# Side-chain swaps in an antibody against a flavodoxin-like fold protein

The site on this flavodoxin-like fold domain-containing protein, from the Terrabacteria group, posed a mixed chemical problem. Its loops and helices placed polar and basic groups near a greasy methionine, so an antibody Fv had to bury hydrophobic surface while replacing the hydrogen bonds of displaced water.

Target sequence: MTTTVLVFHPDISTSRVNAALAKAAEATTGVEVRDLYKLYPDFTIDIGTEQKTLEAADRIVFQFPMYWYSTPPLLKKWQDDVLTYGWAYGSTGKALNGKELGIAVSPGSPGEKYQRDGSYHYTVTELLRPLQAVSNLIGTRYVTPFITAGSMSLGTDDLTAQAAAYQTWLTSELGTVGELE

Starting Fv: VH: QVQLVQSGGEVKKPGASVKVSCKASGYTFTNHDISWVRQAPGQGLEWMGWIDPNSGNTNYEQKFQGRVTMTTDTSTGTAYMELRSLTSDDTAVYYCAREEVDSDAPYKIRAMGVWGQGTTVTVSS VL: DIQLTQSPDSLAVSLGERATINCKSSQSLDDDRYGISDLAWYQQKPGQPPKLLIYWGSIRASGVPDRFSGSGSGTDFTLTISSLQAEDVAVYYCQQYEDDTLTFGGGTKVDIK

The predicted pose of the binder on its target:
Amino acid sequence: MTTTVLVFHPDISTSRVNAALAKAAEATTGVEVRDLYKLYPDFTIDIGTEQKTLEAADRIVFQFPMYWYSTPPLLKKWQDDVLTYGWAYGSTGKALNGKELGIAVSPGSPGEKYQRDGSYHYTVTELLRPLQAVSNLIGTRYVTPFITAGSMSLGTDDLTAQAAAYQTWLTSELGTVGELE
Amino acid sequence: QVQLVQSGGEVKKPGASVKVSCKASGYTFTNHDISWVRQAPGQGLEWMGWIDPNSGNTNYEQKFQGRVTMTTDTSTGTAYMELRSLTSDDTAVYYCAREEVDSDAPYKIRAMGVWGQGTTVTVSS
Amino acid sequence: DIQLTQSPDSLAVSLGERATINCKSSQSLDDDRYGISDLAWYQQKPGQPPKLLIYWGSIRASGVPDRFSGSGSGTDFTLTISSLQAEDVAVYYCQQYEDDTLTFGGGTKVDIK
Repeated sequence: MTTTVLVFHPDISTSRVNAALAKAAEATTGVEVRDLYKLYPDFTIDIGTEQKTLEAADRIVFQFPMYWYSTPPLLKKWQDDVLTYGWAYGSTGKALNGKELGIAVSPGSPGEKYQRDGSYHYTVTELLRPLQAVSNLIGTRYVTPFITAGSMSLGTDDLTAQAAAYQTWLTSELGTVGELE
Repeated sequence: QVQLVQSGGEVKKPGASVKVSCKASGYTFTNHDISWVRQAPGQGLEWMGWIDPNSGNTNYEQKFQGRVTMTTDTSTGTAYMELRSLTSDDTAVYYCAREEVDSDAPYKIRAMGVWGQGTTVTVSS
Repeated sequence: DIQLTQSPDSLAVSLGERATINCKSSQSLDDDRYGISDLAWYQQKPGQPPKLLIYWGSIRASGVPDRFSGSGSGTDFTLTISSLQAEDVAVYYCQQYEDDTLTFGGGTKVDIK
């Protein structure tokens, strides 16, 4: 199994959590890591290169910090540009059928904030629903997300443990998430 | 390597002004605010103000309001601090410091992880 | 302005023993949304600029040895050196940044007993 991690972090050089996760991914056999903001700092995406990269992968992973309950903007731009009609969707668009889509997201606030009875009212899984909808449209299997909540307060020992768990998540067989929970 | 290199030490008379430079290298200058901190001989640390190189916005400690001007030159990656109407109480080591950024969240850190070597300003009659 | 009071003013600790430095703020430094505090700790050796040890109350800065830890919340914060080394002889400062104005504590001198 080949896993390709697409990191959508605006400046990984000043990241504590996303940098540690990306480093652990780079150290994992069968995992390729691409830093999309470094490749496309001007938001001009090489569609052909991205499509070829996805075709070679069995598991596609979007890794990003959660900004405003959502993704950094380049991930949206990448989806708009790369997931073309007739390639990713439409009656002939089957290039990604049967591949896996995984989300590795790091929300800044503690996990208890992201509960229906918590102060943010929505779970992280619920906030990721638009990406699950994209997964359904392009025919990928949407695997259980890798969630690193409380990323702003996560201590060094806990971050080390999370990075090790990430390596396992990147290479293990994973279950799916129900469309309505 | 991330570095802040300051201008050399100065001896000034009371009533004069001093302008200390701080040349940044090894990072994107406009991504980090710069704080200025001074330390009188045998004393603790005293924050003077910060500047956002992206906007030019400043925030000065009240004690220095009206006497201090902080500026940047983004084309050279250099920060400046000018202190006017010097007295002997202004004798100190003056530091520039780069404020930290942790870009995993949109939350500002005003802790200073990279410091210049310091500039000694001596004010004597 | 938020006032920071460090205690003790000086501390003598045997090599390999625990050193504990306290910082008390005149008002809460917590941001409950993120589970962090706007409090940093610095080490300063004679003739050197300060070195950042801890930010957000408890996060160790890059390259800082594991023996340094920050704890506390609200108005009461602690820097702990779990096993004092000879190179840890220095003055230690807390600093707050809650209101975009910055205040330092008065400092705590740590020596070997």

Every structure and binding outcome here was computed, not measured. Numbering runs sequentially along each chain; binder residues carry VH or VL, and all others belong to the target.

At the start, VH Ser103 and VH Asp104 in CDR-H3 hydrogen-bonded to the stretch from His9 to Asn18. VH Ala105, VH Tyr107, VL Tyr34, VL Ile36 and VL Trp56 gathered around Met152.

## VL R33T and VL G35D

In a word, the prediction for VL R33T with VL G35D was neutral. In CDR-L1, VL Thr33 kept the hydrogen bond that arginine had made to Ser109, understandably, since it came from the binder's backbone. VL Asp35 rested against Pro110, which glycine had only grazed, and VL Tyr34 reached Gly108. The extra contact brought no clear benefit, and the starting design stayed.

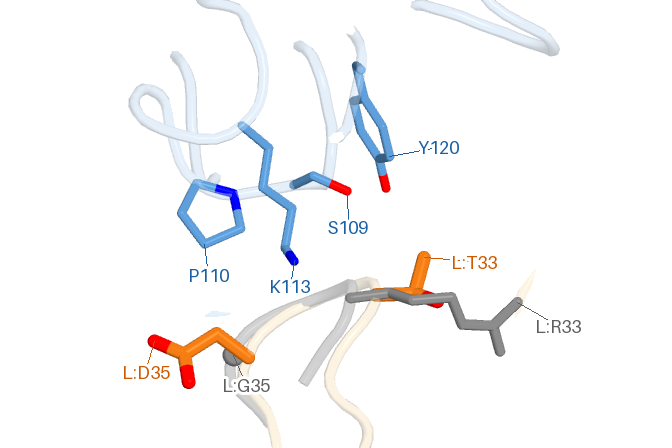
VL R33T and VL G35D near Ser109, Pro110, Lys113 and Tyr120, with old side chains gray, new ones orange and target residues blue. In every panel, a dashed line is a polar contact in that particular model; the text counts only contacts that most of the models share.

## VH D102L, VH Y107G and VL G35N

Together, VH D102L, VH Y107G and VL G35N were predicted to reduce affinity. The candidate had no reliable pose and was dropped. Leucine could not reproduce the salt bridge from VH Asp102 to Arg16, and glycine removed the ring lying against Met152. Either might have mattered, as might the asparagine near Pro110.

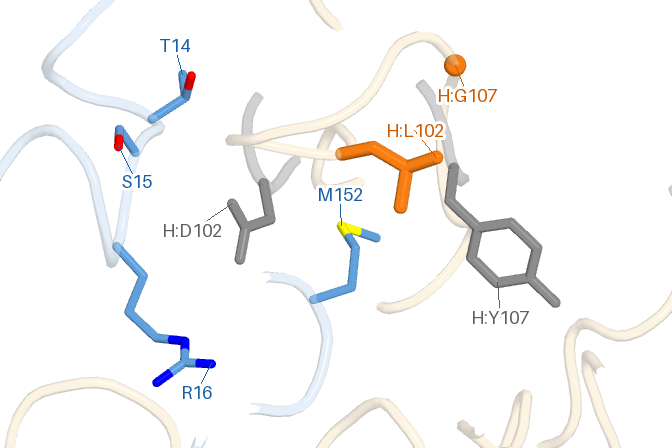
VH D102L and VH Y107G with Thr14, Ser15, Arg16 and Met152.

## VH D104M, VL Y34N and VL Y55W

With VH D104M, VL Y34N and VL Y55W introduced, predicted affinity fell sharply. No dependable complex emerged, and the candidate was discarded. VH Asp104 had hydrogen-bonded to His9, Ser15, Asn18 and the backbone of Arg16, Val17 and Asn18, a network poorly suited to methionine. However, the candidate also lost the VL Tyr34 ring against Ser109 and Met152 and enlarged a framework residue near Arg16, so the blame could not be assigned.

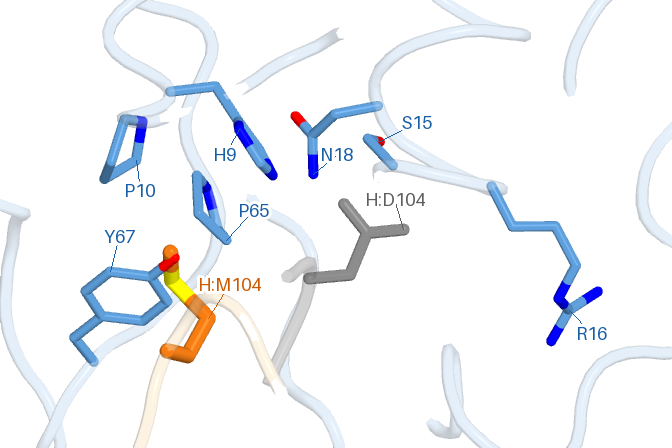
VH D104M laid onto the earlier design's pose, near His9, Ser15, Arg16 and Asn18.

## VL D32Y

For VL D32Y, computed affinity was far lower than for the best design so far. VL Asp32 in CDR-L1 had formed a salt bridge with Lys113. The tyrosine variant could not be placed confidently, suggesting that losing the charge, adding bulk, or both disturbed this edge of the interface. Aspartate stayed.

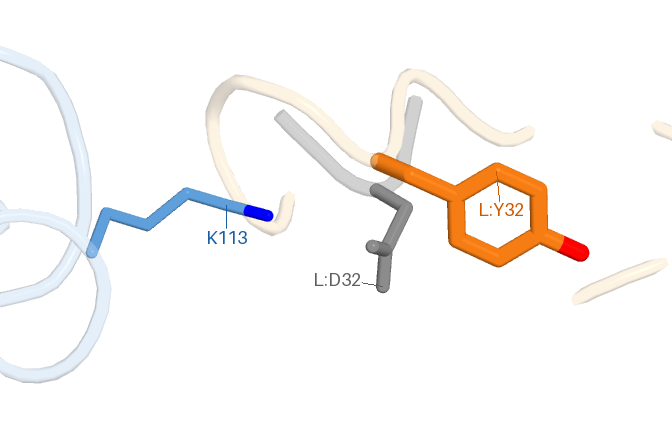
VL D32Y beside Lys113.

## VL Y34W and VL I59H

The model suggested that VL Y34W with VL I59H hindered recognition. VL Tyr34 had lain against Ser109 and Met152, and VL Ile59 in CDR-L2 against Arg16 and Ser153. A larger ring and a more polar side chain may have fitted these surfaces poorly, but the uncertain pose left the cause open. Neither swap was kept.

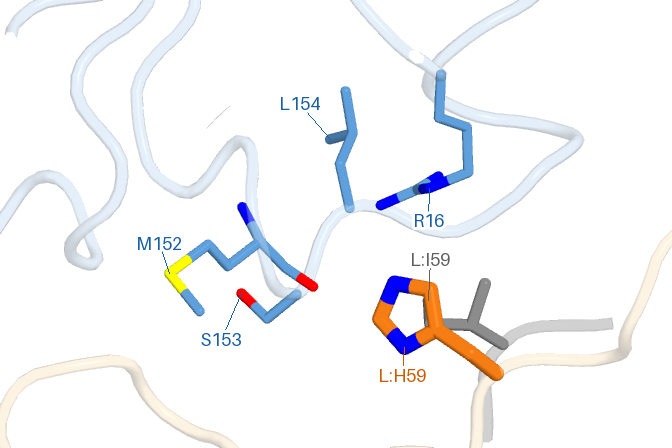
VL I59H near Arg16, Met152, Ser153 and Leu154.

## VH V101L and VH D104Q

For VH V101L with VH D104Q, the predicted result was a large loss of binding. VH Val101 had only brushed Thr14, whereas VH Asp104 was extensively bonded. Glutamine is polar but longer and uncharged, which plausibly spoiled that network, although the leucine's share was unknown. The candidate gave no trustworthy pose and was set aside.

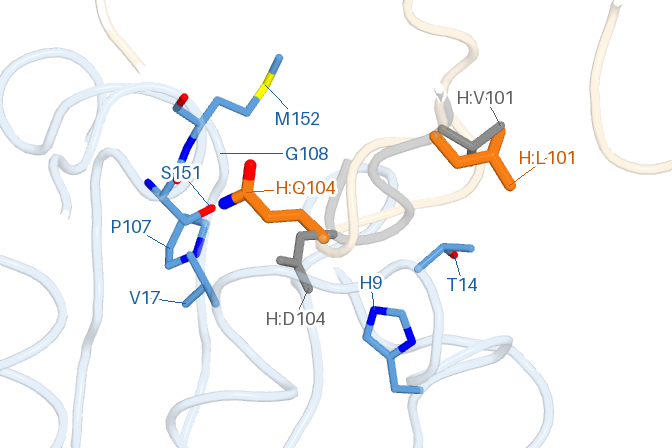
VH D104Q and VH V101L laid onto the earlier design's pose, near His9, Thr14, Val17 and Met152.

## VH S103A and VH D104H

The computed verdict on VH S103A with VH D104H was much worse. Alanine removed the hydroxyl that had bonded to Thr14 and the Asp11 backbone, while histidine replaced the compact carboxylate with a ring. Both swaps probably strained the polar fit of CDR-H3. No convincing pose resulted, and the starting design remained.

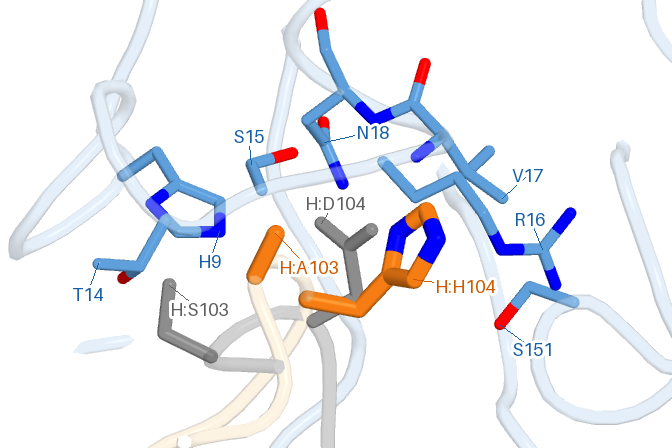
VH D104H and VH S103A laid onto the earlier design's pose, near His9, Thr14, Ser15 and Asn18.

## VH P106K and VL S58K

The pair VH P106K and VL S58K was predicted to enhance affinity greatly. Neither original residue had touched the target consistently. Now VH Lys106 lay against Tyr67, and VL Lys58 in CDR-L2 against Ser153. Lysine's long hydrocarbon stem can cover a surface while its charge stays solvated.

VH Ser103 also gained contacts with Thr14 and Ser15, though its backbone bond to His9 disappeared, as did the salt bridge from VH Asp102 to Arg16. This candidate became the best design so far.

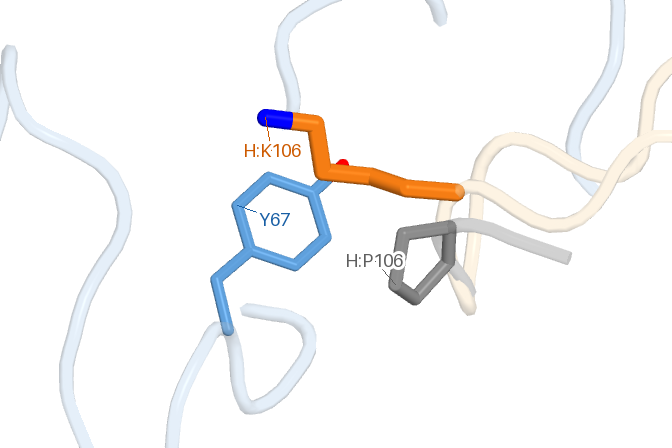
VH P106K beside Tyr67.

## VH K106G

When VH K106G went into that design, predicted affinity dropped steeply. The Tyr67 contact vanished, along with the backbone-to-backbone bond between VH Ser103 and Thr14. Since proline had also failed to reach Tyr67, the lysine side chain itself appeared useful, though glycine may additionally have loosened the loop. Lysine was retained.

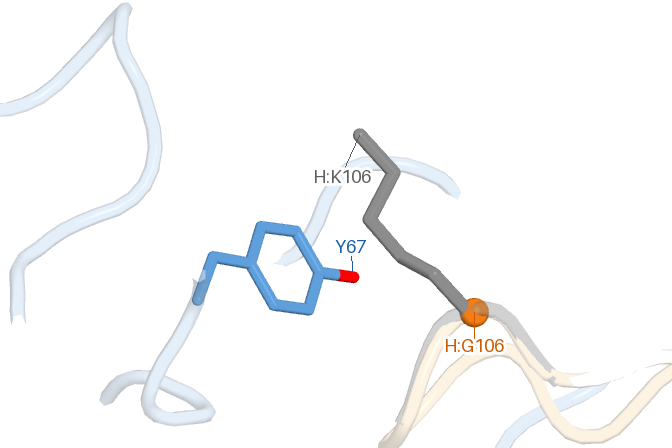
VH K106G beside Tyr67.

## VH D102E

Computed affinity for VH D102E was similar to that of the best design so far. Aspartate by now only skimmed Thr14, Arg16 and Met152, and glutamate likewise skimmed Thr14, Ser15 and Arg16. VL Ile59 picked up contact with Ser153. This loosely engaged position apparently tolerated either acid, and the swap was not adopted.

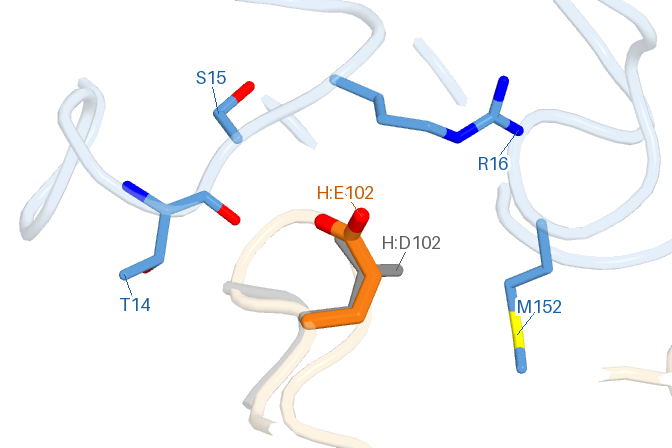
VH D102E near Thr14, Ser15, Arg16 and Met152.

## VH A105W and VL Y55L

Modelling indicated that VH A105W with VL Y55L strongly impaired recognition. Tryptophan kept alanine's contact with Met152 and added Ser151, while the framework leucine lost tyrosine's faint touch on Arg16. VH Asp102 regained its salt bridge, and VH Ser103 exchanged a bond to Ser15 for one to His9. These contacts did not explain the loss, although the bulky ring may have shifted CDR-H3. Both swaps were dropped.

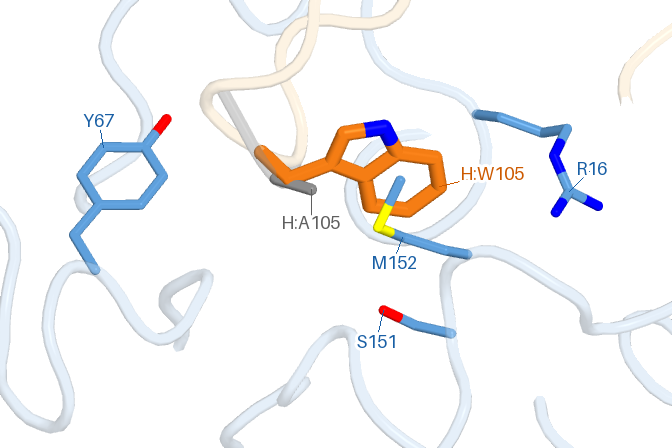
VH A105W with Arg16, Tyr67, Ser151 and Met152.

## VH D104E

VH D104E alone produced a large predicted loss against the best design so far. Glutamate kept the charge and added just a methylene, yet no credible pose survived. The site thus seemed to demand aspartate's exact reach to His9, Ser15, Asn18 and the nearby backbone amides. That reading also fitted the methionine, glutamine and histidine candidates. Aspartate stayed.

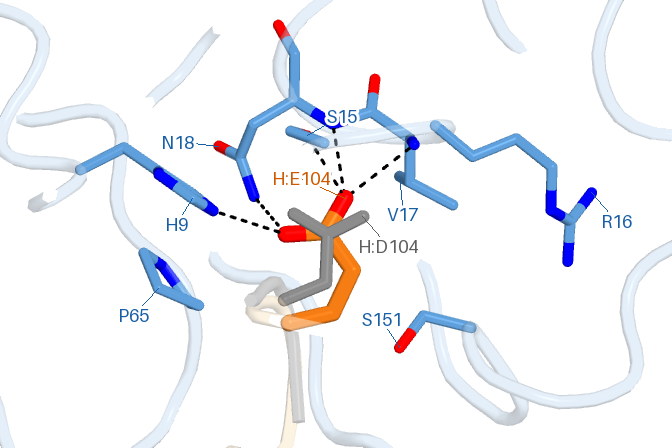
VH D104E near His9, Ser15, Arg16, Val17 and Asn18.

## VH N31H and VH D102A

For VH N31H with VH D102A, the one-word prediction was worse. In CDR-H1, histidine grazed Asp11 just as asparagine had. Alanine lost the light contacts of VH Asp102, and VH Ser103 lost its backbone-to-backbone bond with Thr14, although VL Ile59 gained Ser153. An acid at VH 102 may have helped support the loop, but its effect was not isolated. The candidate was not kept.

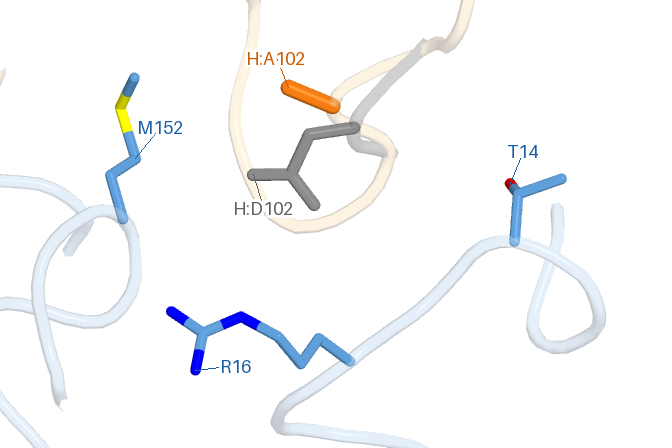
VH D102A near Thr14, Arg16 and Met152.

## VH S103T

VH S103T was an affinity-enhancing swap in the model. Threonine kept the hydrogen bonds to Thr14 and Tyr67 and added bonds to His9, while giving up serine's bonds to the backbone of Asp11, Thr14 and Ser15. Its branched side chain may have steadied the loop while preserving the hydroxyl. It was carried forward.

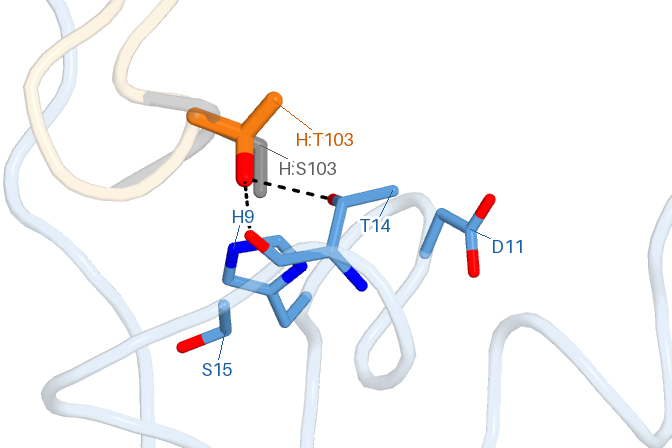
VH S103T with His9, Asp11, Thr14 and Ser15.

## VL R33E, VL D38K and VL D99N

With VL R33E, VL D38K and VL D99N added, predicted affinity rose. VL Glu33 hydrogen-bonded to Tyr120, replacing arginine's backbone bond to Ser109. A carboxylate suits a phenolic hydroxyl and might also be more comfortable near Lys113. VL 38 in CDR-L1 and VL 99 in CDR-L3 made no lasting target contact before or after, but indirect effects could not be excluded. All three swaps were kept.

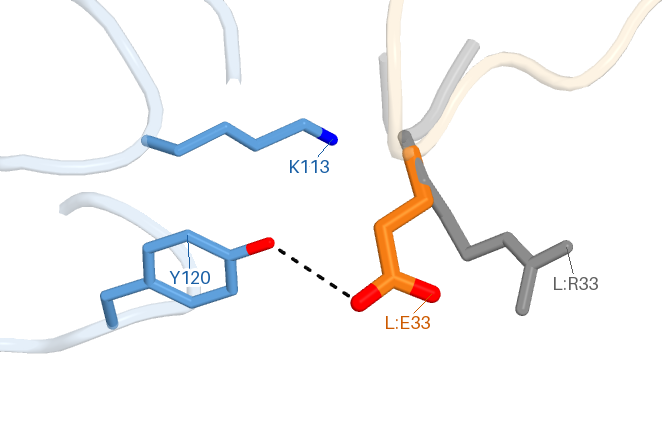
VL R33E near Lys113 and Tyr120.

## What the target asked of a binder

The best design overall carried VH S103T and P106K with VL R33E, D38K, S58K and D99N. It had a confidently modelled interface and was predicted to bind far better than the start.

Final Fv: VH: QVQLVQSGGEVKKPGASVKVSCKASGYTFTNHDISWVRQAPGQGLEWMGWIDPNSGNTNYEQKFQGRVTMTTDTSTGTAYMELRSLTSDDTAVYYCAREEVDTDAKYKIRAMGVWGQGTTVTVSS VL: DIQLTQSPDSLAVSLGERATINCKSSQSLDDDEYGISKLAWYQQKPGQPPKLLIYWGKIRASGVPDRFSGSGSGTDFTLTISSLQAEDVAVYYCQQYENDTLTFGGGTKVDIK

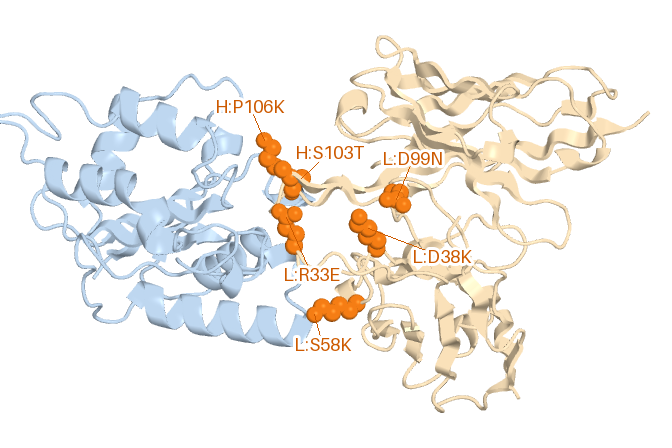
The final complex, with the target pale blue, the binder pale orange and side chains differing from the start as orange spheres.

The predictions favored a precisely sized polar anchor in CDR-H3: aspartate at VH 104, threonine at VH 103, and lysine at VH 106 reaching Tyr67. Met152 remained enclosed by small VH Ala105 and by VH Tyr107, VL Tyr34, VL Ile36 and VL Trp56.

Around this core, VL Lys58 packed against Ser153 and bonded to its backbone, VL Ile59 met Arg16, VL Arg60 bonded to Thr156, and VL Glu33 to Tyr120. Support for VL Lys58 and VL Glu33 came only from combined swaps. Either acid served at VH 102.

The predictions argued against replacing VH Asp104, even with glutamate, and against glycine at VH 106. Tyrosine at VL 32 was also disfavored, although the original salt bridge there was not among the final contacts. Larger rings beside Met152 fared poorly, albeit alongside other swaps, and added contacts alone did not guarantee better predicted binding.